# Mutating a nanobody against a YceI-like protein

The target is a lipid/polyisoprenoid-binding YceI-like domain-containing protein from Gammaproteobacteria.

Target sequence: MAVTGFGFPDKSYDVKDIVFSDYHIESDNGQLLNGRITINTLSVDASADKRNWDRNGEWSDAILKMRSTNLVNGLFRYFANNSKITAKVVAISPKQLDLIISINDISQNISLPYQITDGVLKATGSLELKDYSIDEALNVFATVCTYAWHRGKTWTDIKFDFSVPVVQSDCQ

Starting nanobody, numbered sequentially: QVQLQESGGGLVQPGGSLRLSCAASGDISPNSLMGWYRQSPGKQRELVATIAFNGAAVHVYSVKGRFTISRENAKNAWYLQMNSLKPEDTGVYYCHAYDQFSGESWGQGTQVTVSS

Folding the sequences together gives this model.
Amino acid sequence: MAVTGFGFPDKSYDVKDIVFSDYHIESDNGQLLNGRITINTLSVDASADKRNWDRNGEWSDAILKMRSTNLVNGLFRYFANNSKITAKVVAISPKQLDLIISINDISQNISLPYQITDGVLKATGSLELKDYSIDEALNVFATVCTYAWHRGKTWTDIKFDFSVPVVQSDCQ
Amino acid sequence: QVQLQESGGGLVQPGGSLRLSCAASGDISPNSLMGWYRQSPGKQRELVATIAFNGAAVHVYSVKGRFTISRENAKNAWYLQMNSLKPEDTGVYYCHAYDQFSGESWGQGTQVTVSS
């Protein structure tokens, strides 16, 4: 799974390829339906998108490391459920995948279009972090990140991409 | 690297109060986050509360309304006021500081025991 976050008042600053190294997947007999993922947000690595503000150069390794530690210490450590987020597949139709996503112990239903190619399901979606009651955490995050690196604005809508292997029974 | 020292732990009855203090050995940067964590028996260390240099604070849900984090920037100190204590609050309490340039610092821990 990869996440994209946004900054700057005009939303022109993006950070792509934010990933998590510590996650756990459970399934009922290998099926996608009722499949569950638990992600430890404290395992975040936001160092892959090295592009600087002007997109004509790269941040130093030290700044890229700092990006991940700021997410941990300025945002994710304040999420409920020991900073873990969860998602569950609750329905699969020909046109969409229905998920329950839980962040900060708040659950929201999300429906996504998907594609299956060579036994792999791929989906792209977006969500609004404000729907998960994180305003206090965002105020803390502003003191370390929003004002110094995002010119006063960190957008709370994020994009995410994921891929998961599927079995033939998942198609029907 | 700053060194952190907790004080104010002890034994209290359920419903009682304690005030924890953290003193830093050096200046705390305006970019720093100051916090309290705890470790209950048989559990991992968990966040209790964090406060930014400008006073923005967050408390975990299990302590909201009972615990209050505060700071004195001129003294390089922050505090945890714990009211309406429950046996579930028993554990070792650690002060914590995070600075994006110099990293994390942890105190040695102070024992809080809530028992009748």

All structures, and all verdicts on whether a mutation strengthens, weakens or preserves binding, are computed rather than measured.

## L33I

Problem: What happens when L33, in the binder's CDR1, becomes isoleucine?

Solution: L33I is predicted to impair binding, so the starting design remains the parent sequence. Leucine rests against target V140 and V144, and the mutant cannot be placed reliably. Branching closer to the backbone may fit these valines less well in this sequence.

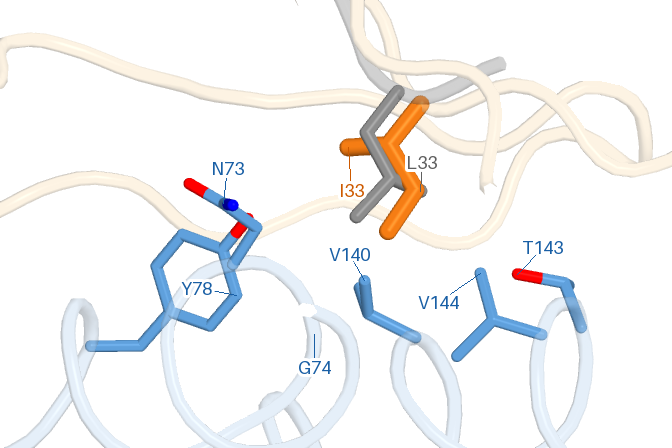
L33I near target V140 and V144, with the old side chain gray, the new one orange and target residues blue. Here and below, any dashes link polar atoms that lie close in one sampled model; the text follows the consensus of the predictions, so the two can differ.

## A52H+A57N

Problem: How do larger, polar residues fare in place of two CDR2 alanines?

Solution: With A52H+A57N, the modelled interaction gets much weaker. Binder A52 sits against target T143, while A57 only grazes target E136 and V140. No convincing complex emerges, possibly through crowding, though neither mutation can be blamed individually.

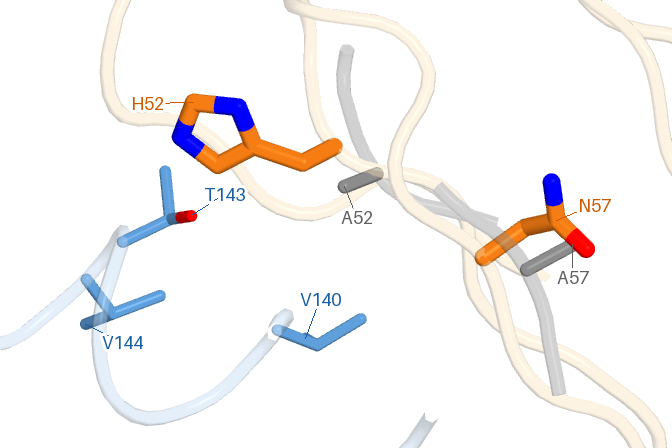
A52H+A57N with target V140, T143 and V144.

## V58L+E104Q

Problem: What comes of lengthening V58 in CDR2 while neutralizing E104 in CDR3?

Solution: V58L+E104Q is computed to be strongly unfavorable, and its binding geometry is uncertain. Valine nestles among target Y78, E136 and V140, and glutamate forms a salt bridge with target R77. The added bulk, the missing charge or both could be responsible.

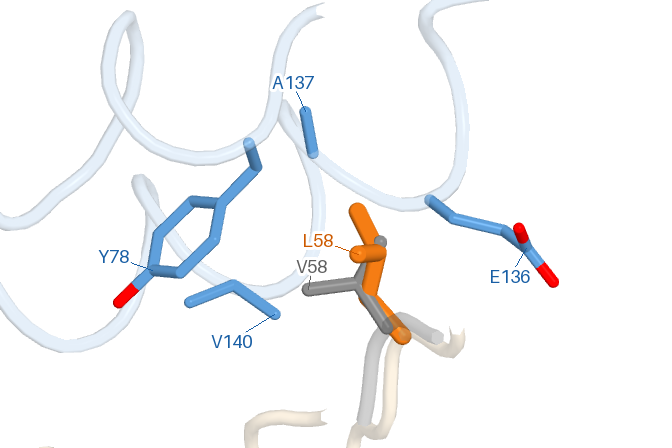
V58L among target Y78, E136 and V140.

## Y98N

Problem: What if the CDR3 tyrosine Y98 becomes asparagine?

Solution: Y98N is predicted to impair binding. Tyrosine hydrogen-bonds to target T69 and N70, including the N70 backbone, and lies against T69 and N73. The mutant's contacts are uncertain, but asparagine is probably too short to reach the same partners.

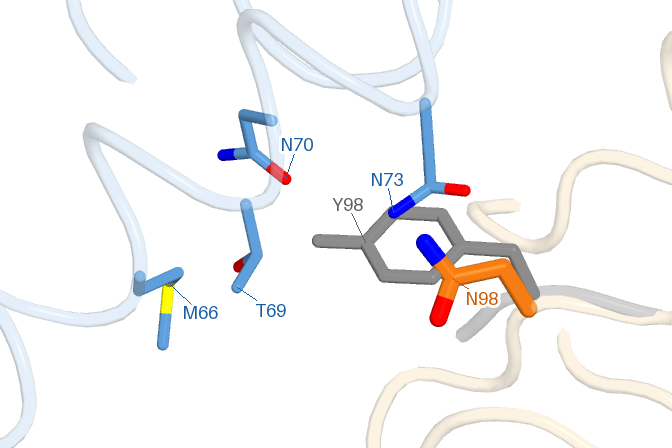
Y98N overlaid on the parent's pose, near target T69, N70 and N73.

## V58R

Problem: How does a positive charge fare at binder position 58?

Solution: V58R makes the modelled interaction far weaker, leaving no dependable arrangement. Arginine could in principle pair with target E136, but valine also touches target Y78 and V140. That largely nonpolar niche seems poorly suited to a long, charged side chain.

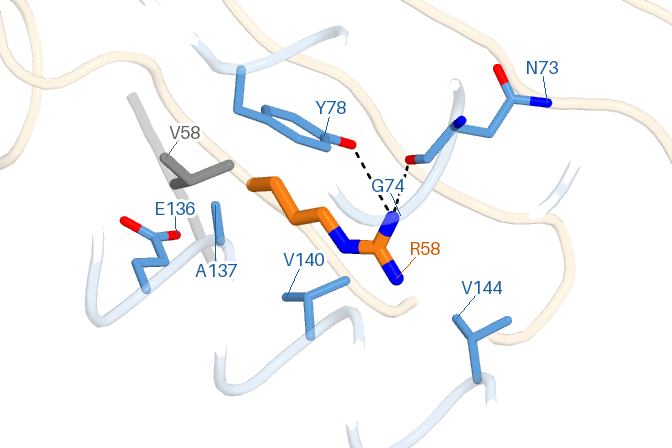
V58R with target Y78, E136, A137 and V140.

## Q100F

Problem: What does an aromatic ring do at CDR3 position 100?

Solution: Q100F is computed to be highly unfavorable. Glutamine leans on target M66 and hydrogen-bonds to target N70, W149 and the V144 backbone. Phenylalanine is bulkier and its side chain cannot make those bonds, which may explain why no credible complex appears.

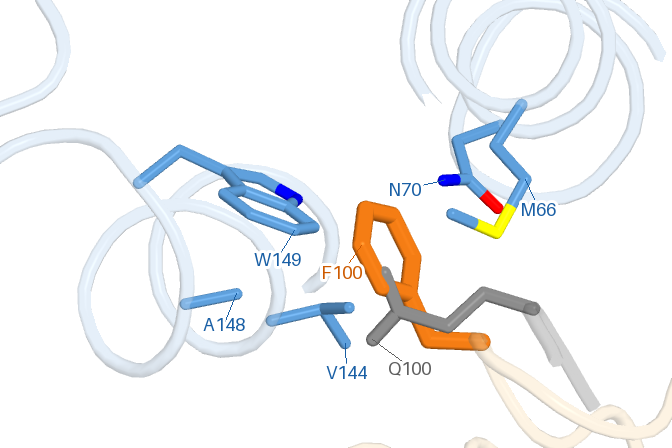
Q100F among target M66, N70, V144 and W149.

## A57T

Problem: What follows when A57 in CDR2 becomes threonine?

Solution: A57T is predicted to improve binding and joins the parent sequence. Like alanine, threonine only brushes target E136 and V140. Elsewhere, binder Y98 gains packing against target N70, while binder Y37 loses its hydrogen bond to target R77. These shifts do not clearly explain the gain.

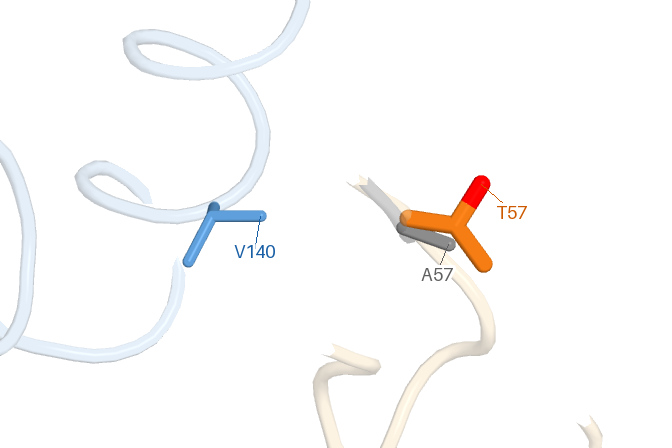
A57T beside target V140.

## N54K+Y98F

Problem: What is the effect of lysine at CDR2 position 54 together with phenylalanine at CDR3 position 98?

Solution: The modelled interaction gets much weaker with N54K+Y98F, which has no trustworthy placement. Phenylalanine keeps the ring but lacks the hydroxyl, probably sacrificing hydrogen bonds to target T69 and N70. Lysine adds length and charge where asparagine skims target T143, so it may contribute too.

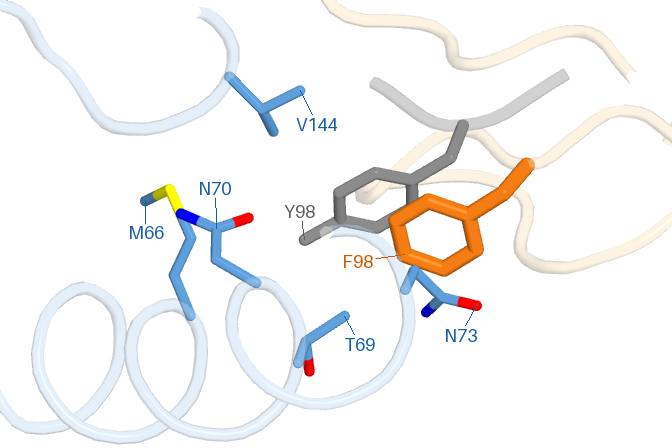
Y98F near target T69, N70 and N73.

## T50F

Problem: What if T50 in CDR2 becomes phenylalanine?

Solution: T50F is predicted to impair binding severely. Threonine already lies against target Y78. Two aromatic rings can stack, but no reliable complex is found here, suggesting too little room for the second.

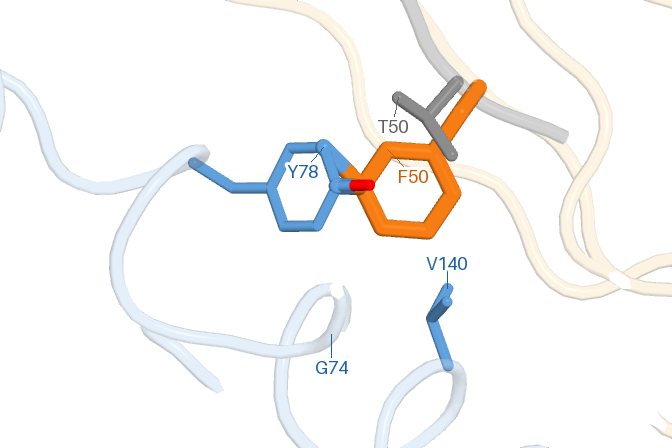
T50F with target G74, Y78 and V140.

## H96E

Problem: How does a negative charge fare at CDR3 position 96?

Solution: H96E is computed to be very unfavorable. In the current parent, histidine makes only glancing contact with target N73 and R77. Glutamate might seem a natural partner for that arginine, yet the mutant cannot be positioned with confidence. The contacts leave this large loss unexplained.

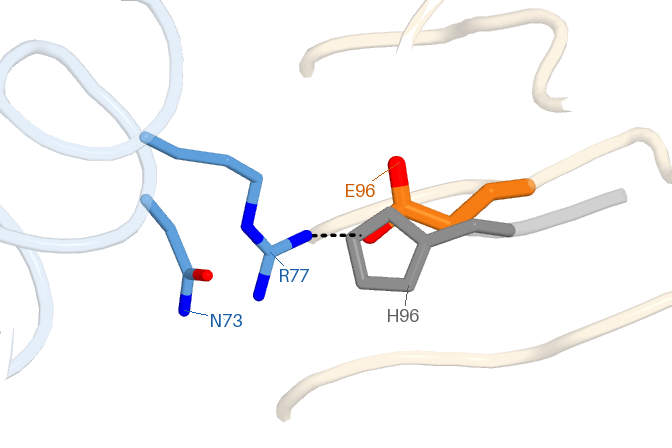
H96E near target N73 and R77.

## L33S+T57M

Problem: What results from serine at CDR1 position 33 plus methionine at CDR2 position 57?

Solution: L33S+T57M greatly weakens the modelled interaction and leaves the geometry unresolved. Small, polar serine presumably cannot cover target V140 and V144 as leucine does. Methionine also adds bulk near target E136 and V140, and the two effects cannot be separated.

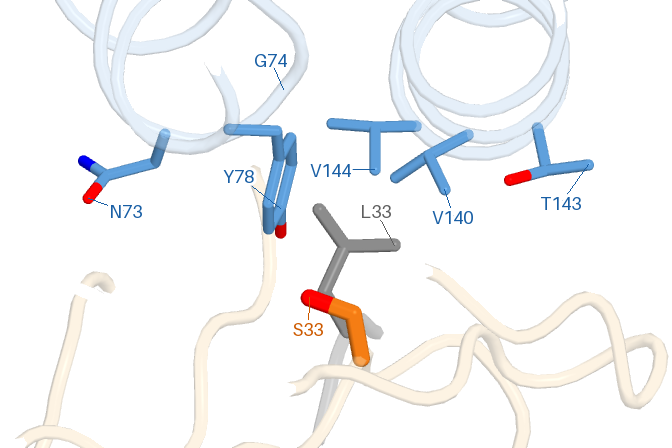
L33S with target Y78, V140 and V144.

## H59Y

Problem: What happens when H59 in CDR2 becomes tyrosine?

Solution: H59Y is computed to be favorable and is carried forward alongside A57T. Both side chains have only marginal contact with target E136, while the binder's framework residue Y37 now settles against target R77. The benefit may be indirect, since position 59 gains no contact itself.

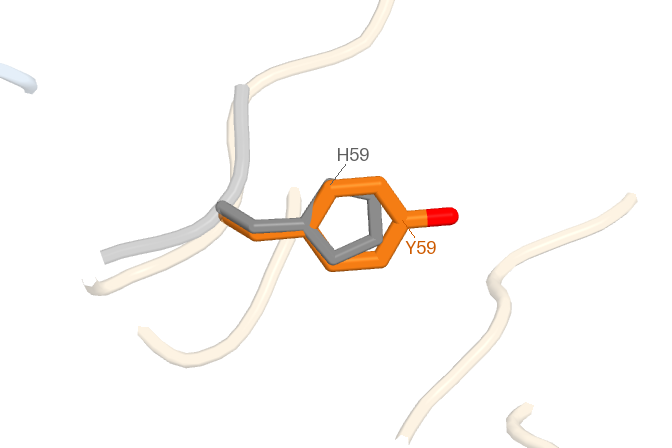
H59Y, with no target residue close enough to be drawn.

## L33I+F53S

Problem: How does isoleucine at CDR1 position 33 combine with serine at CDR2 position 53?

Solution: With L33I+F53S the modelled interaction gets stronger, and both mutations enter the parent sequence. Isoleucine keeps target V140 but gives up V144, and serine only grazes target T143, where phenylalanine had packed.

Other contacts shift. Binder A52 moves its packing from target T143 to V140, binder N54 gains a hydrogen bond to the target N139 backbone, and framework Q44 gains one to target K84. Binder H96 loses a hydrogen bond to target R77, and binder E104 loses packing against target N73. Because L33I alone was unfavorable in an earlier parent, its effect may depend on context, perhaps with the smaller S53 letting CDR2 settle differently.

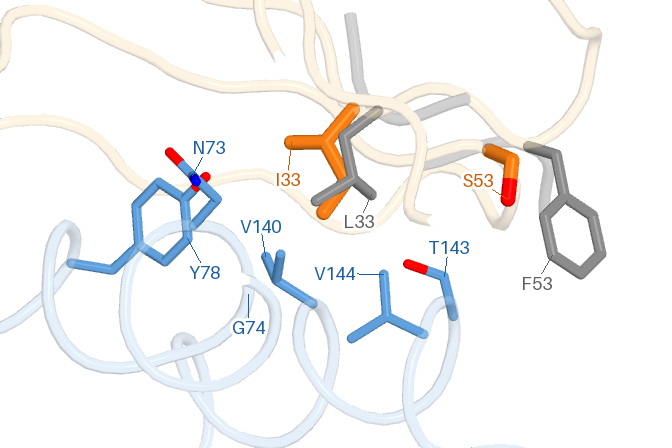
L33I+F53S with target V140, T143 and V144.

## S53Y

Problem: What does tyrosine do at binder position 53?

Solution: S53Y is predicted to impair binding sharply. Despite its size, tyrosine touches target T143 as lightly as serine does, and the hydrogen bond from binder Q44 to target K84 disappears. A large ring here may disturb how the nanobody sits.

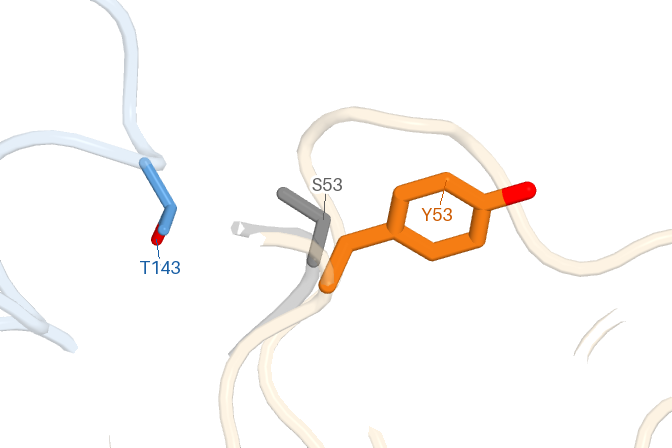
S53Y beside target T143.

## Y98N in the updated parent

Problem: How does asparagine at binder position 98 fare now that the parent sequence has changed?

Solution: Here Y98N is computed to be strongly unfavorable, again without a reliable complex. The parent's tyrosine packs against target T69, N70 and N73 and hydrogen-bonds to the first two. A short amide apparently cannot cover this stretch of helix.

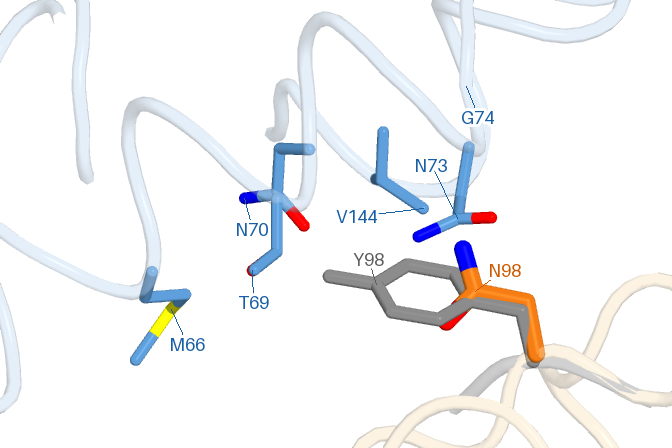
Y98N overlaid on the updated parent's pose, near target M66, T69, N70 and N73.

## Y98T

Problem: What about threonine, another hydroxyl-bearing residue, at binder position 98?

Solution: Y98T leaves the modelled interaction far weaker and the new contacts uncertain. Threonine holds its hydroxyl close to the backbone, probably out of reach of target T69 and N70, and has no ring to lay against target N73.

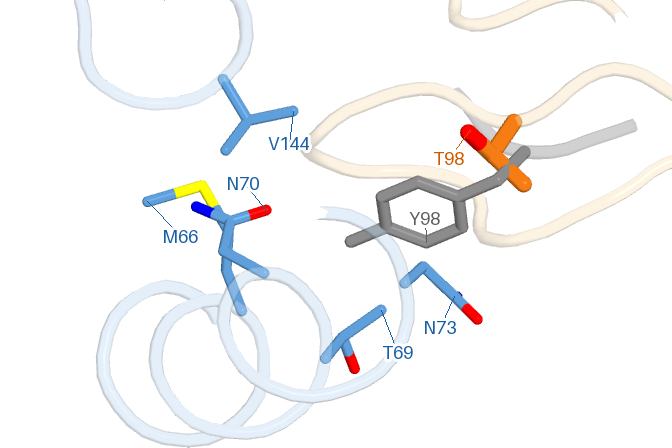
Y98T near target T69, N70 and N73.

## N54D+A56T

Problem: What if CDR2 takes aspartate at 54 and threonine at 56?

Solution: N54D+A56T is predicted to impair binding greatly, with no clear binding mode. Asparagine rests on target T143 and hydrogen-bonds to the target N139 backbone, while alanine fits against target N139 and V140. Aspartate may remove a needed hydrogen-bond donor, or threonine may crowd the helix.

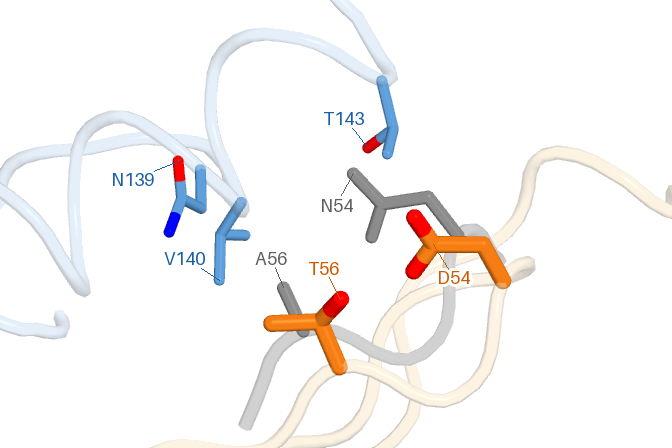
N54D+A56T overlaid on the parent's pose, with target N139, V140 and T143.

## Q100T

Problem: What happens when Q100 in CDR3 is shortened to threonine?

Solution: Q100T is computed to be roughly neutral, so the parent sequence keeps glutamine. Threonine preserves the packing against target M66 and the hydrogen bond to target N70. It trades packing with target V144 for N70 and W149, while binder I33 picks up V144. These exchanges appear to balance.

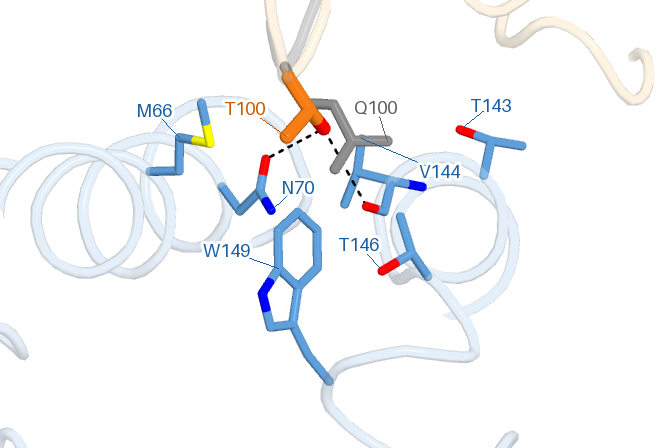
Q100T among target M66, N70, V144 and W149.

## L33I+F53S+A57T+H59Y

The best design carries these four mutations and is predicted to bind far better than the starting nanobody, with a confidently modelled interface.

Its sequence: QVQLQESGGGLVQPGGSLRLSCAASGDISPNSIMGWYRQSPGKQRELVATIASNGATVYVYSVKGRFTISRENAKNAWYLQMNSLKPEDTGVYYCHAYDQFSGESWGQGTQVTVSS

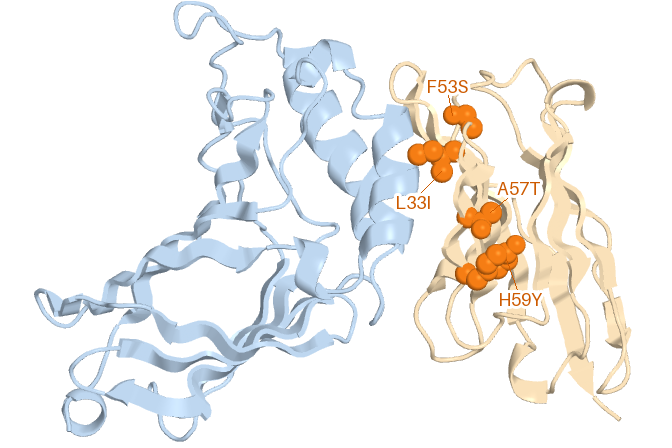
The whole complex, with the target pale blue, the binder pale orange and the side chains of L33I+F53S+A57T+H59Y as orange spheres.

## What this target wants from a binder

The predictions favor a binder that engages two helical stretches of the target. Along target M66 to Y78, binder Y98 supplies both a ring and a far-reaching hydroxyl. Binder position 100 suits a polar residue, glutamine or threonine, that can hydrogen-bond to target N70. Binder F101 covers target M66, binder E104 pairs with target R77, and binder L47, T50 and V58 meet target Y78.

Along target E136 to V144, the predictions favor compact binder side chains: aliphatic residues at 33 and 58, alanines at 52 and 56, and serine at 53 in combination with I33. Binder N54 adds a hydrogen bond to the target backbone, and binder K64 a salt bridge to target E136. At the margin, binder T57 and Y59 improve predicted binding despite little direct contact.

The predictions argue against shortening binder Y98, placing phenylalanine at 50 or 100 or tyrosine at 53, and introducing arginine at 58 or glutamate at 96, even with an opposite charge nearby on the target.